The binder covers a mostly helical surface on a DUF4936 domain-containing protein from Pandoraea, where small alanines and nonpolar leucines lie among charged and polar side chains. The binder is a nanobody (VHH) of 119 residues.

Target sequence: MAAMHCYVYYRVAGAQASAARALVDALFQRMAAGSSATPRLQIRCDPVTGEHDGATSDATWMELYPDVSPGFVEQLEQQAAQLGLTQLLEGGRHVECFCDAPPCA

Starting binder sequence: QVQLAETGGGLVQPGGARTLSCAASESISRLVLIGWYRQAPGKPRELVAEIINGGLINYGDSLKGRFTISRDNAANTVNLQMNNLAPEDTALYYCNAMKSIRGRATEYWGQGTQVTVSS

Structure prediction before any mutation:
């Protein structure tokens, strides 16, 4: 079966960044028990300068979950809600999952 | 290194009450979360209650209304008040905490305290 990778992104207000970071750390810890790959947290950055969104302004964060199984997203979002992460964000958590494209003939 | 010590377990009559206490080796305010899990024989470990970032409280789905978690900042403990206990509540109860340092969360568990509700 092709590996599935899931990407979760959302907006975080600068005032909430420290609290949100601690909850993402806890979320990664809870999800690690059933994962073979290490999740990562990334912040949108400027492709020209390399600078990421600042601490005093809203930022776009991305959680990367490589090589996950079907059903992972349901459990992930349940844990995120239980930790209160969804309550800190501007808007919702947006989830997209991708598999490797089949080889061309 | 966070050390967690549970007290308060033992034998309880059906319909009875009991308070479990978890003492932490460092300030609970420095933890991302602290709470209680339980495991009955032949069952998976399940959440009982937890306090997150010092404020948000979650209870296990089947435990709402009978169990109450609270923190005592002066004693640096997290307490679980259990009311109207039934044989189904017989389990080993574990204190659990997470601490985040430089983007890395580490999970800590106590040794567990047994609660046995006689039939």
């Amino acid at each position: 079966m092709a590996a599935m990778h899931c990407y979760v992104y959302y907006r975080v207000a600068g005032a909430q960044a420290s609290a949100a970071r601690a909850l993402v750390d806890a979320l990664f810890q809870r999800m690690a028990a059933g994962s073979s790959a290490t999740p990562r947290l990334q912040i949108r950055c400027d492709p020209v300068t390399g600078e990421h969104d600042g601490a005093t302004s809203d930022a776009t964060w991305m959680e990367l979950y490589p090589d996950v199984s079907p059903g992972f997203v349901e459990q992930l979002e349940q844990q995120a809600a239980q930790l209160g992460l969804t309550q800190l964000l501007e808007g919702g958590r947006h989830v997209e999952c991708f598999c490797d494209a089949p080889p061309c003939a | 290194q966070v050390q967690l010590a549970e007290t308060g377990g033992g034998l309880v009559q059906p319909g009875g009450a009991r308070t479990l206490s978890c003492a932490a080796s460092e300030s609970i305010s420095r933890l991302v979360l602290i709470g209680w899990y339980r495991q009955a024989p032949g069952k998976p470990r399940e959440l009982v209650a937890e306090i997150i970032n010092g404020g948000l409280i979650n209870y296990g789905d089947s435990l709402k209304g009978r169990f109450t978690i609270s923190r005592d900042n002066a004693a640096n403990t997290v307490n679980l008040q259990m009311n109207n206990l039934a044989p189904e509540d017989t389990a080993l109860y574990y204190c659990n905490a997470m601490k985040s340092i430089r983007g890395r969360a580490t999970e800590y568990w106590g040794q567990g305290t047994q609660v046995t509700v006689s039939s």

All structures and outcomes here are computed, and none has been confirmed by experiment. Residues are numbered sequentially along each chain, with no antibody scheme. Each mutant is made from the best design so far, called the template.

At the start, the binder's CDR1 loop rests Val32 on target Ala22. In CDR2, Glu50, Ile52 and Asn58 meet target Arg30, Leu83 and Gln82, respectively. In CDR3, Met98 lies across target Ala26, Gln29 and Arg30, while Ser100 and Ala105 sit against target Asp25.

Predicted affinity after p.Ser100Ala and p.Ala105Leu stands far below that of the template. Binder Ser100 normally hydrogen-bonds to target Asp25, and Ala105 fits against target Asp25 and Gln29, but the mutant cannot be placed reliably on the target. Either the missing hydroxyl or the added bulk could be responsible.

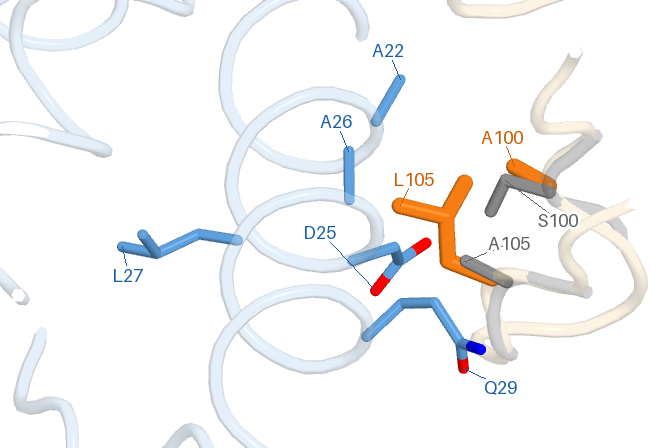
Edits p.Ser100Ala and p.Ala105Leu are overlaid on the template's pose near target Asp25 and Gln29, with old side chains gray, new ones orange and target residues blue. Only one of the repeated predictions is pictured each time, with dashes for its possible hydrogen bonds; some don't hold up in repeat predictions, and the text doesn't count them.

With p.Leu33Asn, the binder's modelled hold on the target loosens sharply. Leu33, in CDR1, only grazes target Arg30 and Leu83, yet its replacement leaves no dependable binding mode. Such light contacts do not explain the loss, though the leucine may help shape the loop.

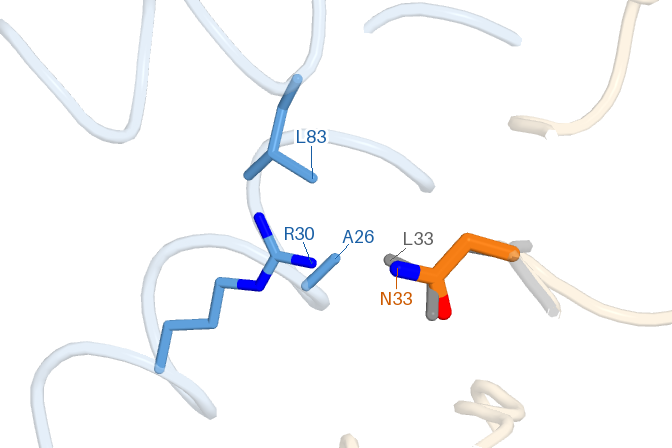
Edit p.Leu33Asn is overlaid on the template's pose beside target Ala26, Arg30 and Leu83.

In silico, p.Ile52Leu with p.Ser100Ala should greatly lower affinity. One edit moves the branch point of the side chain lying on target Leu83, and the other again removes the hydroxyl that bonds to target Asp25. The mutant's placement is uncertain, and the two effects cannot be separated.

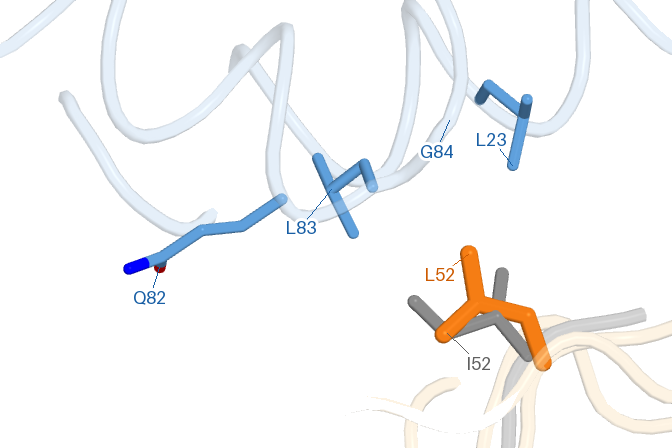
Edit p.Ile52Leu is overlaid on the template's pose near target Leu23 and Leu83.

After p.Ile52Glu and p.Leu56Pro, computed affinity falls far below the template's. Glutamate puts a charge where isoleucine meets nonpolar target Leu83. Proline replaces a leucine that skims target Gln82, Leu83 and Gly84, and it restricts the CDR2 backbone. Either change might explain why no convincing complex emerges.

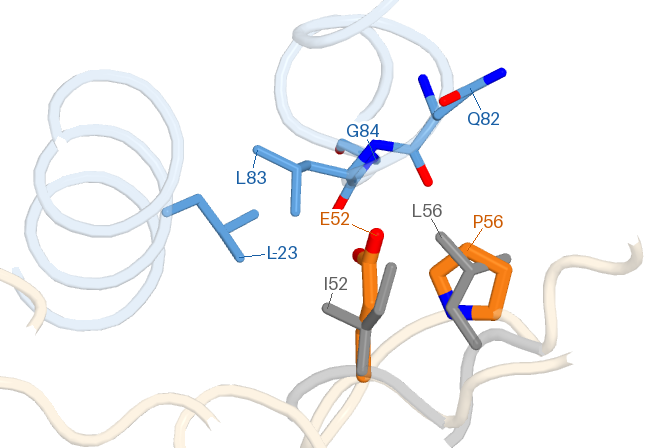
Edits p.Ile52Glu and p.Leu56Pro are overlaid on the template's pose by target Gln82, Leu83 and Gly84.

With p.Asn58Tyr and p.Ala105Leu, the predicted hold becomes much looser. Binder Asn58 hydrogen-bonds to the backbone of target Gln82, and Ala105 sits against target Asp25 and Gln29. Both replacements are larger and may not fit, although the mutant's position is too doubtful to show this.

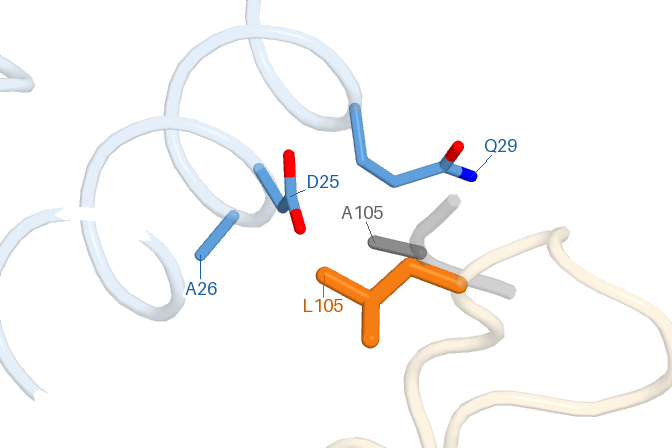
Edit p.Ala105Leu is shown with target Asp25, Ala26 and Gln29.

By computation, p.Ile52Val with p.Ile101Val should leave affinity about the same. Val52 keeps the contact with target Leu83, and binder position 101 has no consistent contact in either form. Valine branches at the same carbon as isoleucine, which may explain the tolerance. The starting design remains the template.

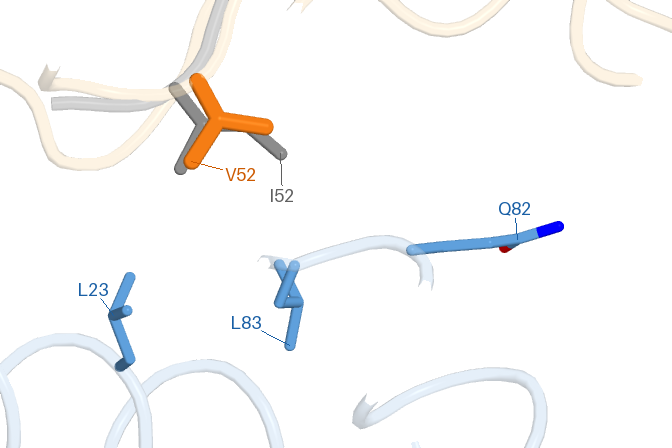
Edit p.Ile52Val is shown with target Leu23, Gln82 and Leu83.

Expected affinity after p.Ser100Thr stands far below that of the template. Threonine retains a hydroxyl that could bond to target Asp25, yet the mutant finds no reliable placement. A hydroxyl alone is apparently insufficient: the extra methyl may crowd the helix or alter the shape of CDR3.

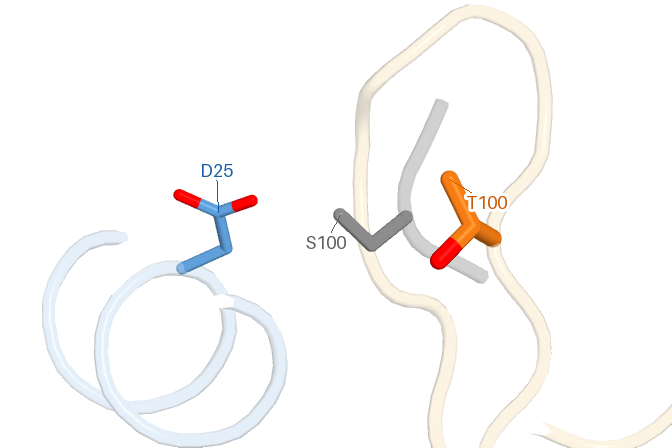
Edit p.Ser100Thr is shown with target Asp25.

With p.Gly54Arg and p.Glu107Asn, the modelled hold tightens. Gly54 in CDR2 has no lasting contact, whereas the long arginine reaches target Leu88 and lies against it. Position 107 in CDR3 only brushes target Gln29 before and after. The new packing is a plausible cause, but removing a negative charge may also matter. Both edits enter the template.

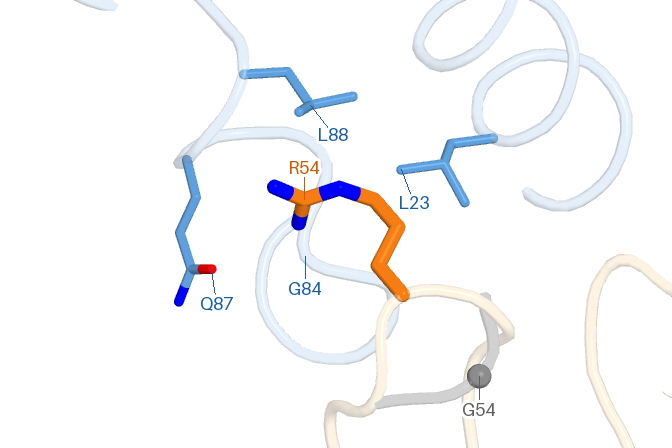
Edit p.Gly54Arg is shown near target Gln87 and Leu88, with the previous binder overlaid on the new pose.

In silico, p.Ser100Arg should lower affinity steeply. Arginine might seem a natural partner for target Asp25, but exchanging the hydrogen-bonded serine for it leaves no credible complex. As with threonine, lack of room is a likely reason.

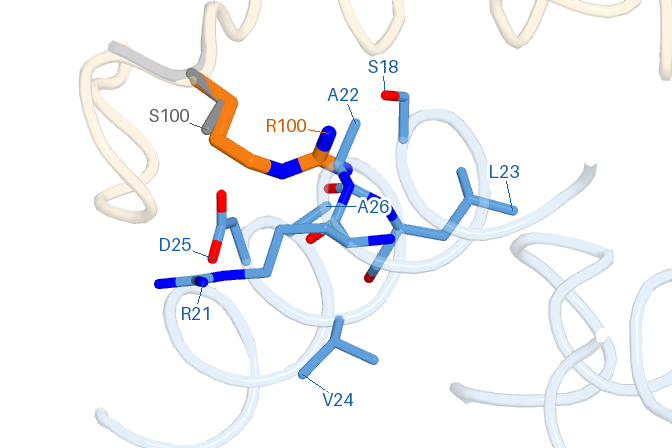
Edit p.Ser100Arg is overlaid on the template's pose near target Arg21, Ala22 and Asp25.

Predicted affinity after p.Asn53Met and p.Ala105Asn lies far below the template's. Binder Asn53 has no regular partner on the target, while Ala105 sits against the helix at target Asp25. The mutant has no trustworthy pose, and this pair alone cannot tell us which edit does the harm.

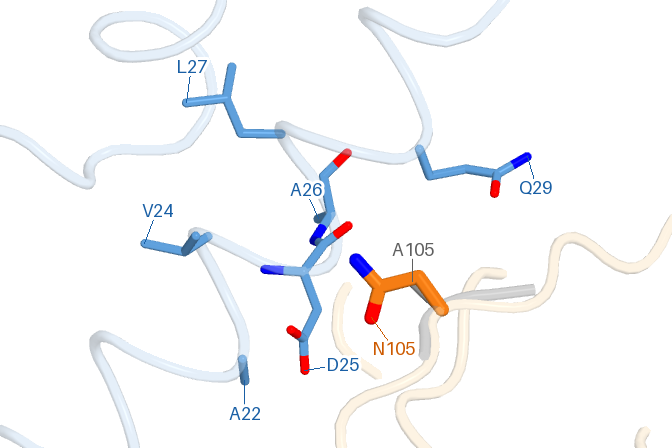
Edit p.Ala105Asn from the double mutant is overlaid on the template's pose near target Asp25, Ala26 and Gln29.

With p.Ala105Asn alone, the computed hold loosens greatly. Replacing the methyl next to target Asp25 with a larger, polar side chain is enough to unsettle the complex. Both mutants carrying leucine here also fare badly, which suggests a limit on size.

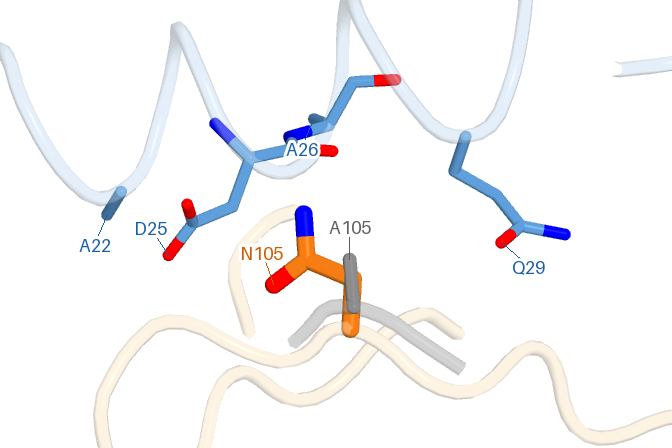
Edit p.Ala105Asn alone is overlaid on the template's pose near target Asp25 and Gln29.

Together, p.Ile52Val and p.Ser100Arg are expected to cut affinity severely. The template's contacts with target Leu83 and Asp25 give way to an uncertain arrangement. Since valine is tolerated in an earlier mutant and this arginine is damaging by itself, Arg100 is the probable cause.

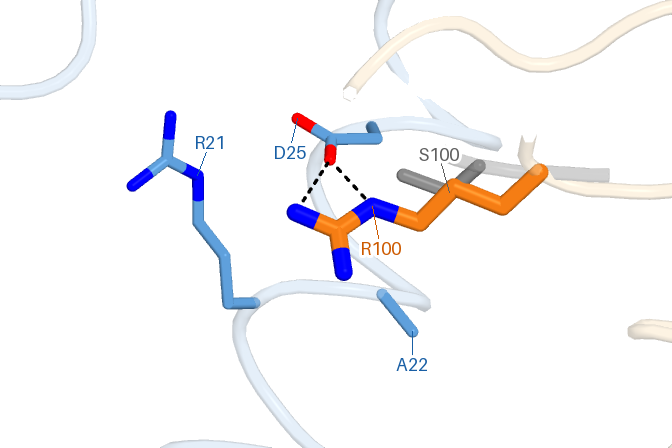
Edit p.Ser100Arg is shown with target Arg21, Ala22 and Asp25.

Modelled affinity after p.Asn53Met alone stands above that of the template. Where asparagine makes no stable contact, methionine settles against target Ala19, Ala22 and Leu23. Its flexible, nonpolar chain seems well suited to this hydrophobic patch, a benefit evidently masked earlier by Asn105. The edit joins the template.

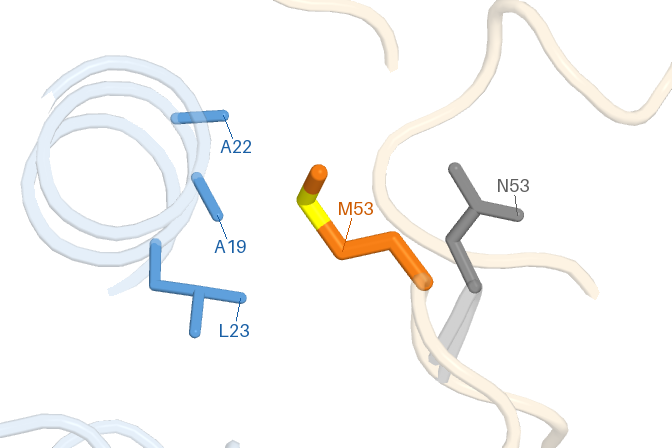
Edit p.Asn53Met is shown with target Ala19, Ala22 and Leu23.

With p.Glu50Tyr and p.Ile52Met, the predicted hold weakens drastically. Tyrosine cannot reproduce the salt bridge from binder Glu50 to target Arg30, and methionine changes the shape presented to target Leu83. No clear binding mode remains, and either edit could account for that.

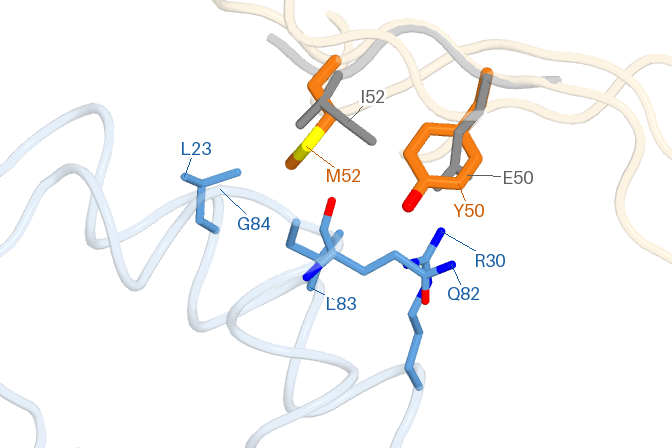
Edits p.Glu50Tyr and p.Ile52Met are overlaid on the template's pose near target Arg30 and Leu83.

In silico, p.Val32Leu with p.Met53Asn should lower affinity by a wide margin. Leu32 still touches target Ala22, but restoring Asn53 gives up the hydrophobic patch. Elsewhere, binder Arg54 loses both its packing against target Leu88 and a hydrogen bond that it makes to target Gln16 in the template. Binder Ser100 also stops packing closely against target Asp25. The bulkier leucine may nudge the binder aside, but it is never tested alone.

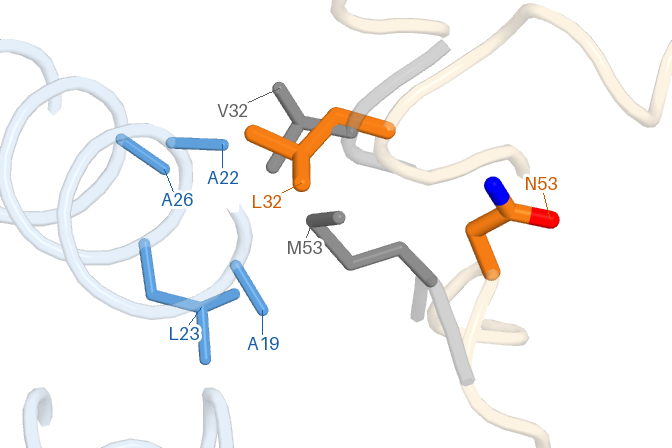
Edits p.Val32Leu and p.Met53Asn are shown with target Ala19, Ala22, Leu23 and Ala26.

Computed affinity after p.Asn58Asp sits far below the template's. Asparagine's amide can donate a hydrogen bond to the backbone of target Gln82, whereas aspartate, similar in size but negatively charged, cannot. That difference probably explains why the mutant has no settled position.

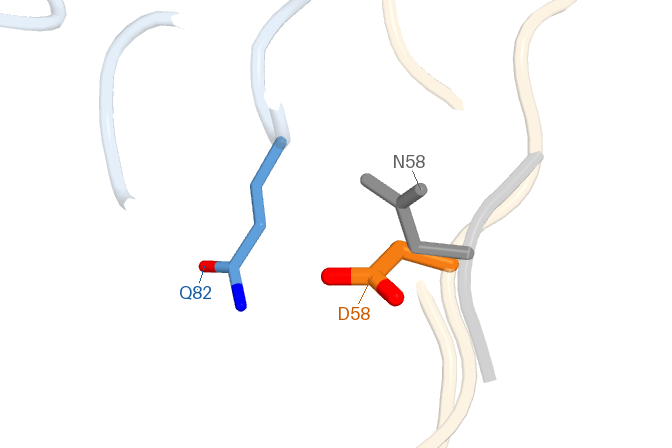
Edit p.Asn58Asp is shown with target Gln82.

With p.Arg54Lys, the modelled hold is essentially unchanged. Lysine preserves both the hydrogen bond to target Gln16 and the contact with target Leu88, so a long chain with a positive tip appears to serve in either form. The template keeps arginine.

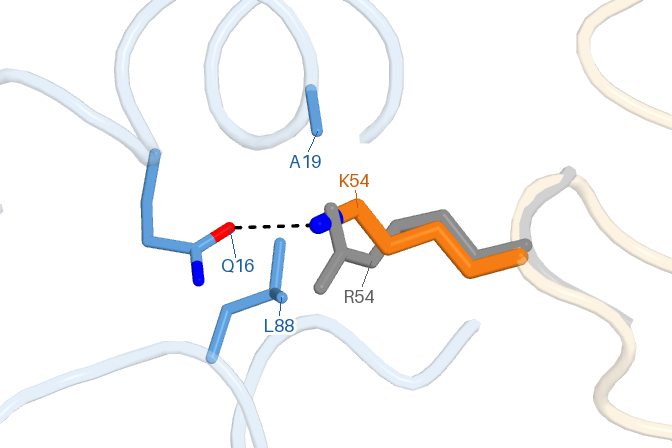
Edit p.Arg54Lys is shown with target Gln16, Ala19 and Leu88.

The best design overall carries p.Asn53Met, p.Gly54Arg and p.Glu107Asn. Its predicted binding is far better than that of the starting design, and its interface is modelled with moderate confidence.

Final binder sequence: QVQLAETGGGLVQPGGARTLSCAASESISRLVLIGWYRQAPGKPRELVAEIIMRGLINYGDSLKGRFTISRDNAANTVNLQMNNLAPEDTALYYCNAMKSIRGRATNYWGQGTQVTVSS

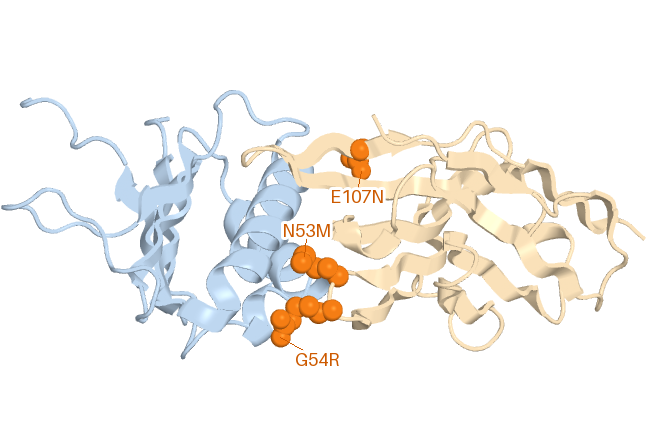
The whole final complex is shown with the target pale blue, the binder pale orange and the side chains that differ from the start as orange spheres.

Against this target, the predictions favor small CDR3 side chains facing target Asp25: serine at binder position 100 for its hydrogen bond, and alanine at 105. In CDR2 they favor more reach, with nonpolar methionine at 53 covering target Ala19, Ala22 and Leu23, and arginine or lysine at 54 spanning target Gln16 and Leu88.

They also favor keeping the binder's Asn58 amide at the backbone of target Gln82, isoleucine or valine at 52 against target Leu83, and leucine at 33. The salt bridge from binder Glu50 to target Arg30 and the packing of binder Val32 and Met98 complete the interface, although no mutant tests these individually. The changes to avoid are added bulk at 100 or 105, a negative charge at 58, and a short polar side chain at 33 or 53.